# Substitutions in a nanobody directed at an HPt domain-containing protein

The target is an HPt domain-containing protein from Gammaproteobacteria.

Target sequence: MTENNAAAFDKNAFNTLLGSDDASSLSPLFDRALESLTQFVNADNFDYSQLEFDAHKLKTTCTQLGVKRLANVFLSLEHAAAQGDAARCDALIRMLKSEFAQIQDSLRRHSELLMREAKPSS

Starting nanobody, numbered sequentially along the chain: EVQLVESGGGVVQPGGSLRLSCAASGFTFSDYEMEWVRQAPGKGPEWVSSIFNDGRFTLYADSVKGRFTISRDNSKNTLYLQMNSLRPEDTALYYCARGPKNVDSPGGGSESYSSQGTLVTVSS

Modelled complex:
Amino acid sequence: MTENNAAAFDKNAFNTLLGSDDASSLSPLFDRALESLTQFVNADNFDYSQLEFDAHKLKTTCTQLGVKRLANVFLSLEHAAAQGDAARCDALIRMLKSEFAQIQDSLRRHSELLMREAKPSS
Amino acid sequence: EVQLVESGGGVVQPGGSLRLSCAASGFTFSDYEMEWVRQAPGKGPEWVSSIFNDGRFTLYADSVKGRFTISRDNSKNTLYLQMNSLRPEDTALYYCARGPKNVDSPGGGSESYSSQGTLVTVSS
């Protein structure tokens, strides 16, 4: 079954949020947002003293990218970090890694599509 | 007036099972992540399990994974914890807690909860 593909992300959320369909404007912003999410989720070590702040920012990033499921997980992580609940933070980080791995290629393909649409024809 | 009322606790032998319930009122239950927390005598609170607002994501502390199952029925505003293969170290006061409001829901939200809990005693 491909249930995860059906809920991967909302391709139009980023355009709608920015009020633009212009690939030249959207491509660098989408790429930066995706890079920030990728760097956090794939990190080997986490600074627990910064985790609440990082989770807050990445919650917003995921909403912008159209990945509301991950946004909700980051919201939960922000809450757990604020309470100092390390066990729950660790469980949530494992969930983030697993969920991101399922959608990573879809997000990269969309970033590449925006980049190609932004480039002039040869 | 958020209210959370737990029930289903009791005394069981090791290896036994119990099902806890948490009846919620005073808020839109389906907008919130919900949690079970326990507190053993003389110890601090310990997170046990969480379930996201639509029931799709569940999380468990390593100490209970594979033995406990969290669930919710949003039509009945009720949270559940099925506890199997109970051990003496599971003895604690169990209470439910309201987690953060789902980002898709209007207005956002912050955590709050109030409850007395339900006592689970696992002994020979």

All structures and binding outcomes here are computed predictions, not measurements.

## 1. P100→Y

The nanobody carrying P100→Y is predicted to fall far short of the starting design. Binder P100 rests against target L75 and H79, whereas the tyrosine variant cannot be placed reliably. The site may lack room for a large ring, and proline stays.

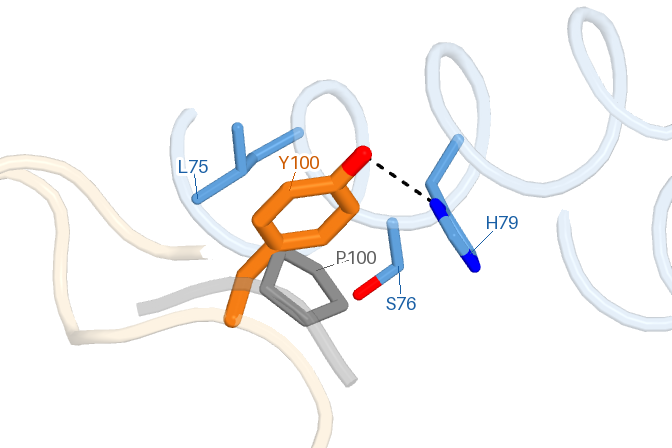
P100→Y, with the old side chain gray, the new one orange, and target L75, S76 and H79 blue. In every panel, a dashed line is a polar contact in that particular model; only those that persist from model to model count as bonds in the text.

## 2. N102→T

The N102→T substitution leaves predicted affinity about the same. Asparagine grazes target N72, and threonine grazes target N72 and L75. Neither small polar side chain appears to contribute much, and the starting sequence remains the working design.

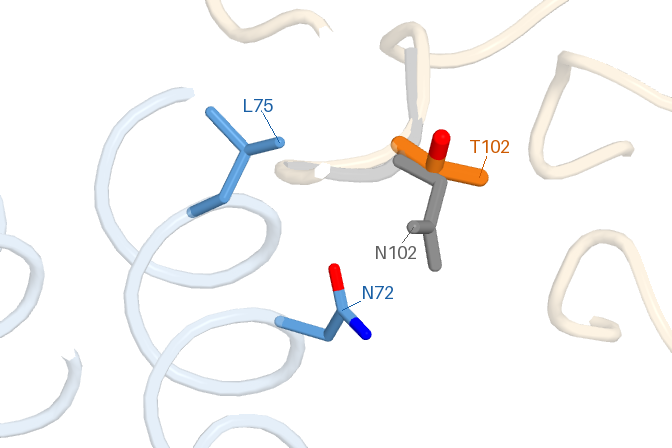
N102→T beside target N72 and L75.

## 3. E35→W

Under E35→W, modelled binding is better. Glutamate forms a salt bridge with target R88, while tryptophan lies against the same residue. Arginine's flat guanidinium group and aliphatic stem both suit an aromatic neighbour, which may more than repay the lost charge pair. W35 enters the working design.

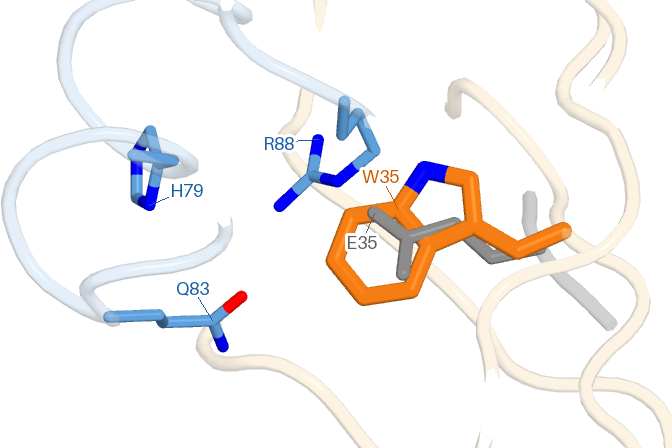
E35→W with target H79, Q83 and R88.

## 4. T58→R/P100→T/Y113→N

With T58→R/P100→T/Y113→N, the nanobody is a weaker predicted binder than the working design. Binder position 58 still only brushes target M95, and T100 keeps proline's contacts with target L75 and H79. Target Q83, however, loses a light contact with binder position 113 and a hydrogen bond from binder E111. A new salt bridge from binder R56 to target E99 apparently does not compensate. No single substitution can be blamed, and none is kept.

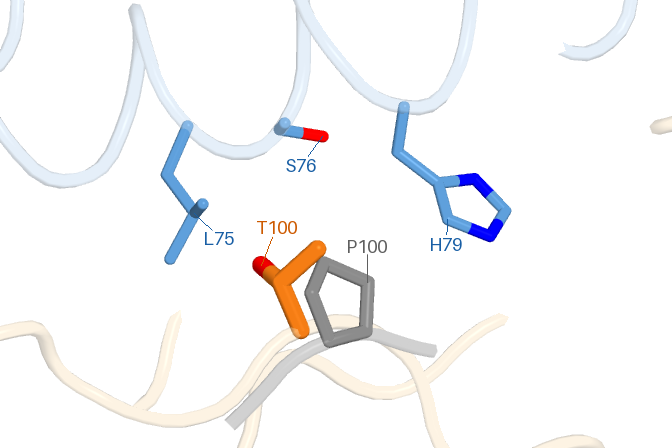
P100→T against target L75, S76 and H79.

## 5. R56→N/N102→Y/V103→K

Computed binding strength for R56→N/N102→Y/V103→K is lower than for the working design. Binder N56 removes a positive charge near target R69, Y102 settles against target N72, and binder W35 and E111 gain contact with target H79. Binder V103, though, sits among target K59, A71, N72 and L75, with a backbone hydrogen bond to N72. Lysine exchanges all this for contact with the like-charged target K68. That loss plausibly outweighs the gains, and the variant is set aside.

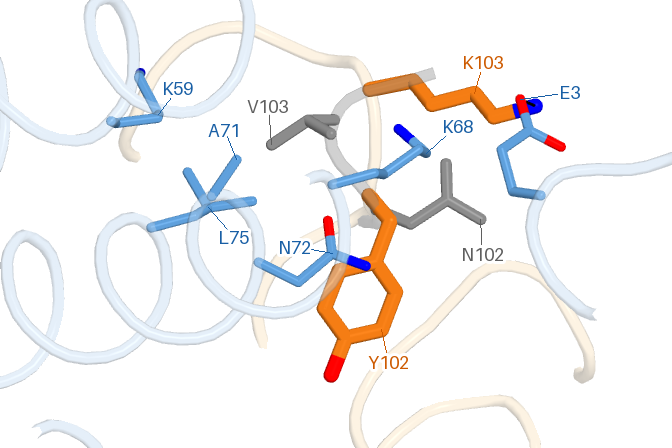
N102→Y/V103→K near target K59, K68, A71, N72 and L75.

## 6. T58→L/P100→S/N102→P

The variant carrying T58→L/P100→S/N102→P is predicted to underperform the working design by a wide margin. Binder positions 58 and 102 remain peripheral, S100 keeps target L75 and hydrogen-bonds to target H79, and binder R56 gains contact with target R69. Binder V103 loses its packing against target N72. Moving proline from position 100 to 102 may distort the loop, but the contacts alone hardly explain so large a drop. The working design is unchanged.

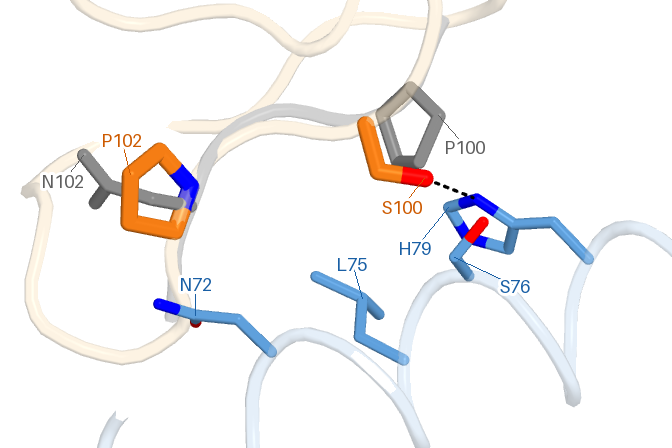
P100→S/N102→P alongside target N72, L75, S76 and H79.

## 7. S50→T/F52→S/L59→I

Together, S50→T/F52→S/L59→I sharply decrease predicted affinity. In the working design, S50 skims target R88, F52 covers target N72, V73, S76 and L92, and L59 meets target A91, L92 and M95. The variant yields no dependable bound structure and is dropped. Losing the aromatic ring is the most drastic chemical change, although this variant does not isolate it.

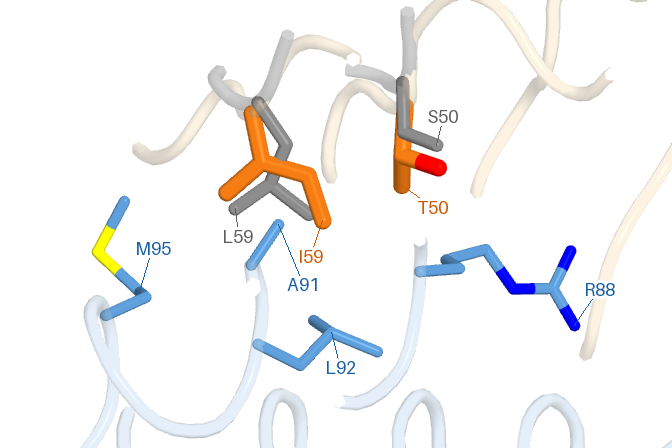
S50→T/L59→I facing target R88, A91, L92 and M95.

## 8. R56→Y/T58→I/N102→M

Under R56→Y/T58→I/N102→M, predicted binding improves. Binder R56 holds a positive charge close to target R69, whereas tyrosine offers that arginine a neutral ring to lie against. Binder M102 makes fuller contact with target N72 than asparagine does, and I58 stays at the edge of target M95.

Elsewhere, salt bridges form from binder D54 to target R69 and from binder E33 to target R88, and binder W35 reaches target H79. Reduced repulsion and closer packing probably both help. All three substitutions are carried forward.

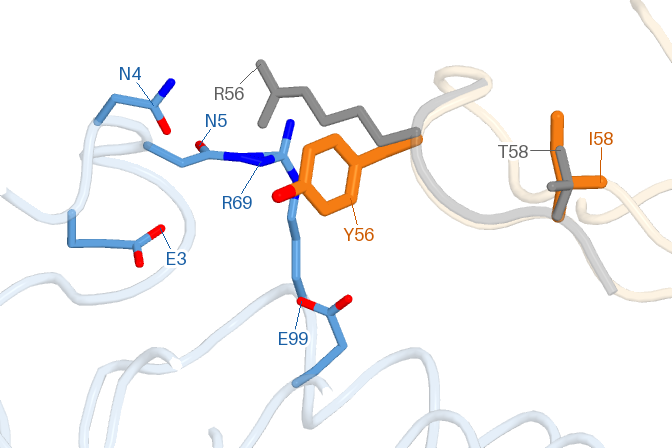
R56→Y/T58→I with target N4, N5, R69 and E99.

## 9. S50→T/L59→I/D104→S

With S50→T/L59→I/D104→S, the nanobody is expected to bind about as well as the working design. Binder T50 remains marginal to target R88, and I59 preserves leucine's contacts. Binder S104 gives up the salt bridge with target K68 and only grazes target N72, while binder F52 gains target M95. The salt bridge thus seems dispensable, unless the other changes mask its loss. The variant is not adopted.

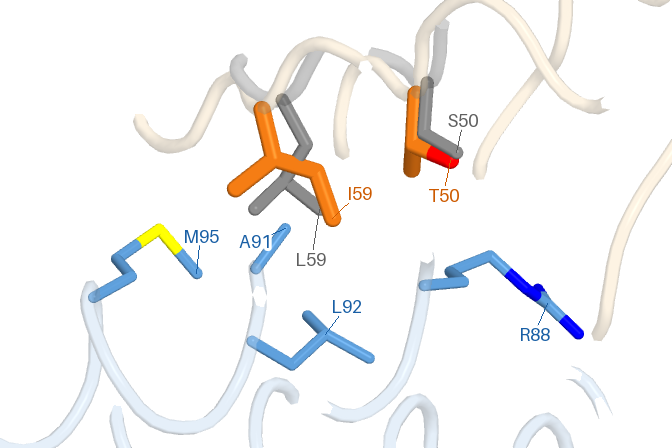
S50→T/L59→I beside target R88, A91, L92 and M95.

## 10. F52→S

Modelled binding strength for F52→S alone is far below that of the working design. Phenylalanine spans target N72, V73, S76 and L92, but serine makes no lasting contact. Binder W47 also loses target A87 and A91, and binder E111 loses a hydrogen bond to target H79. The ring appears to seat the surrounding interface, and its removal could account for variant 7. F52 is retained.

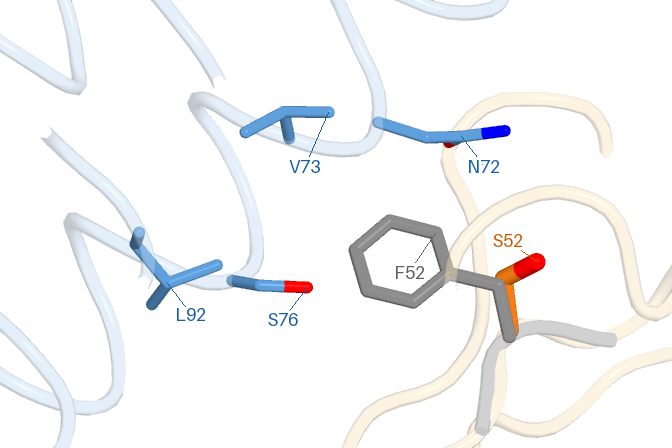
F52→S opposite target N72, V73, S76 and L92.

## 11. S50→N/Y56→G/D104→L

The nanobody carrying S50→N/Y56→G/D104→L is predicted to bind far less well than the working design. Glycine removes the ring that meets target R69, leucine removes the charge paired with target K68, and asparagine adds bulk near target R88. No trustworthy complex emerges, so these possible costs cannot be separated, and the variant is discarded.

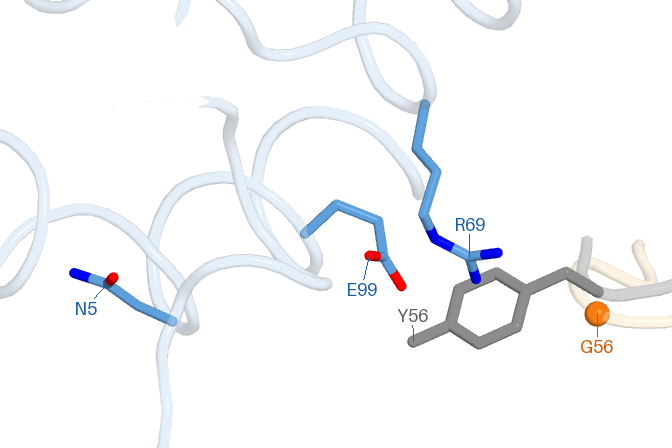
Y56→G near target N5, R69 and E99.

## 12. F57→Y

The F57→Y substitution does not appreciably alter computed affinity. Both rings contact target R69, V73, M95 and E99, and tyrosine adds a hydrogen bond to E99. That bond may only repay the cost of stripping water from the two polar groups. F57 stays in the working design.

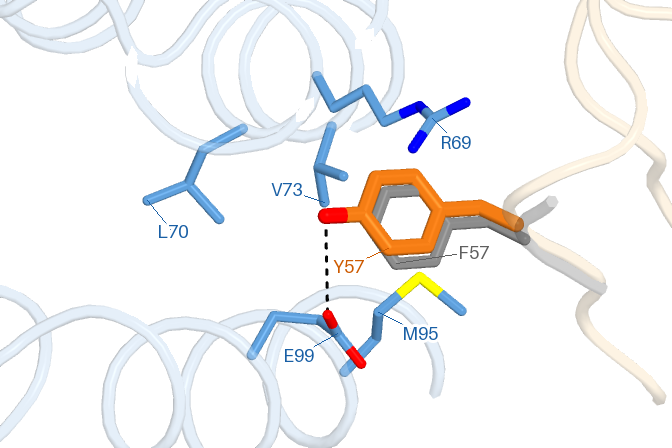
F57→Y among target R69, V73, M95 and E99.

## 13. W35→L/F57→L/K101→P

Under W35→L/F57→L/K101→P, modelled binding is better. Binder L35 keeps target R88 but loses H79, L57 keeps target R69, M95 and E99 but loses V73, and position 101 still only brushes target L75. The salt bridge from binder D54 to target R69 disappears, as do the contacts of binder E111 with target H79.

These losses do not explain the gain. A second proline beside binder P100 may stiffen the loop favorably, but its effect is not isolated. All three substitutions join the working design.

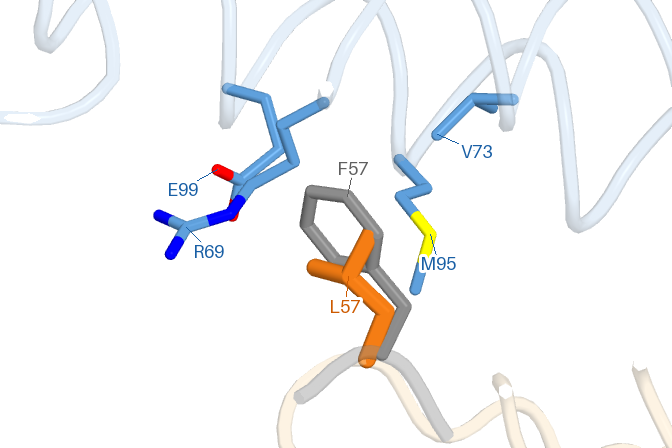
F57→L with target R69, V73, M95 and E99.

## 14. S50→Y

With S50→Y, the nanobody is a much weaker predicted binder than the working design. Serine scarcely reaches target R88, whereas tyrosine presses against target S76, R88 and L92 and hydrogen-bonds to S76. In exchange, target R88 loses its salt bridge with binder E33 and its contact with binder L35, pairing with binder E111 instead. Binder F52 also loses target L92. The ring seems to crowd out better interactions, so serine stays.

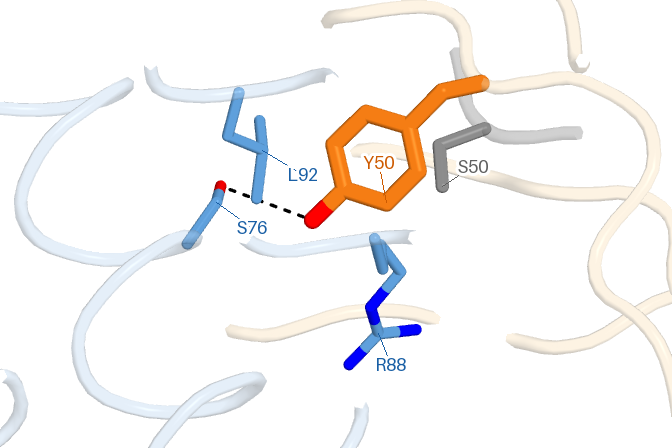
S50→Y against target S76, R88 and L92.

## 15. F52→S/L57→P/D104→R

Predicted binding strength for F52→S/L57→P/D104→R is far lower than for the working design. The variant has no reliable placement and is rejected. Removing binder F52 may suffice, as in variant 10. Proline could also disturb the segment facing target R69, M95 and E99, and arginine puts a like charge where binder D104 pairs with target K68.

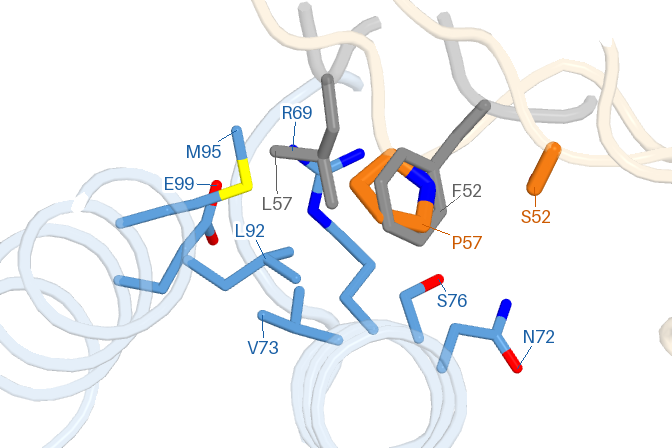
F52→S/L57→P with target R69, N72, V73, S76, L92, M95 and E99.

## The final design and what the target favors

The best design is variant 13, which differs from the start by E35→L/R56→Y/F57→L/T58→I/K101→P/N102→M. It is predicted to bind far better than the starting nanobody, and its interface is modelled with confidence.

Final sequence: EVQLVESGGGVVQPGGSLRLSCAASGFTFSDYEMLWVRQAPGKGPEWVSSIFNDGYLILYADSVKGRFTISRDNSKNTLYLQMNSLRPEDTALYYCARGPPMVDSPGGGSESYSSQGTLVTVSS

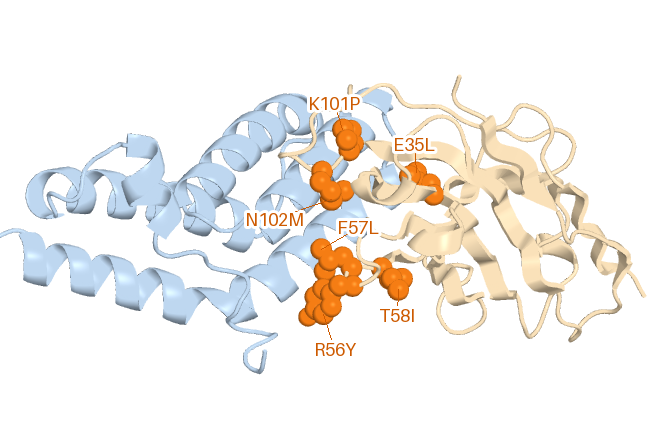
The final complex, with the target pale blue, the binder pale orange and the side chains that differ from the start as orange spheres.

The predictions favor a largely nonpolar binder surface laid across the target's helices. The clearest requirement is the ring of binder F52, over target N72, V73, S76 and L92. Beside it, binder W47 and L59 cover target A87, R88, A91, L92 and M95. In the long binding loop, the predictions favor proline at 100, against target L75 and H79, and a compact hydrophobic residue at 103, against target K59, A71, N72 and L75.

The better designs also have a hydrophobic residue at binder position 35 beside target R88, tyrosine at 56 beside target R69, leucine or an aromatic ring at 57, proline at 101 and methionine at 102, although most of this evidence comes from combined substitutions. Binder E33, D62 and D104 pair with target R88, R94 and K68 respectively, with the last pair apparently replaceable.

The predictions disfavor shrinking binder position 52 to serine and placing a bulky ring at 50 or 100. Less directly, they argue against small polar residues at 100 and positive charge at 56, 103 or 104, where the binder faces basic target residues.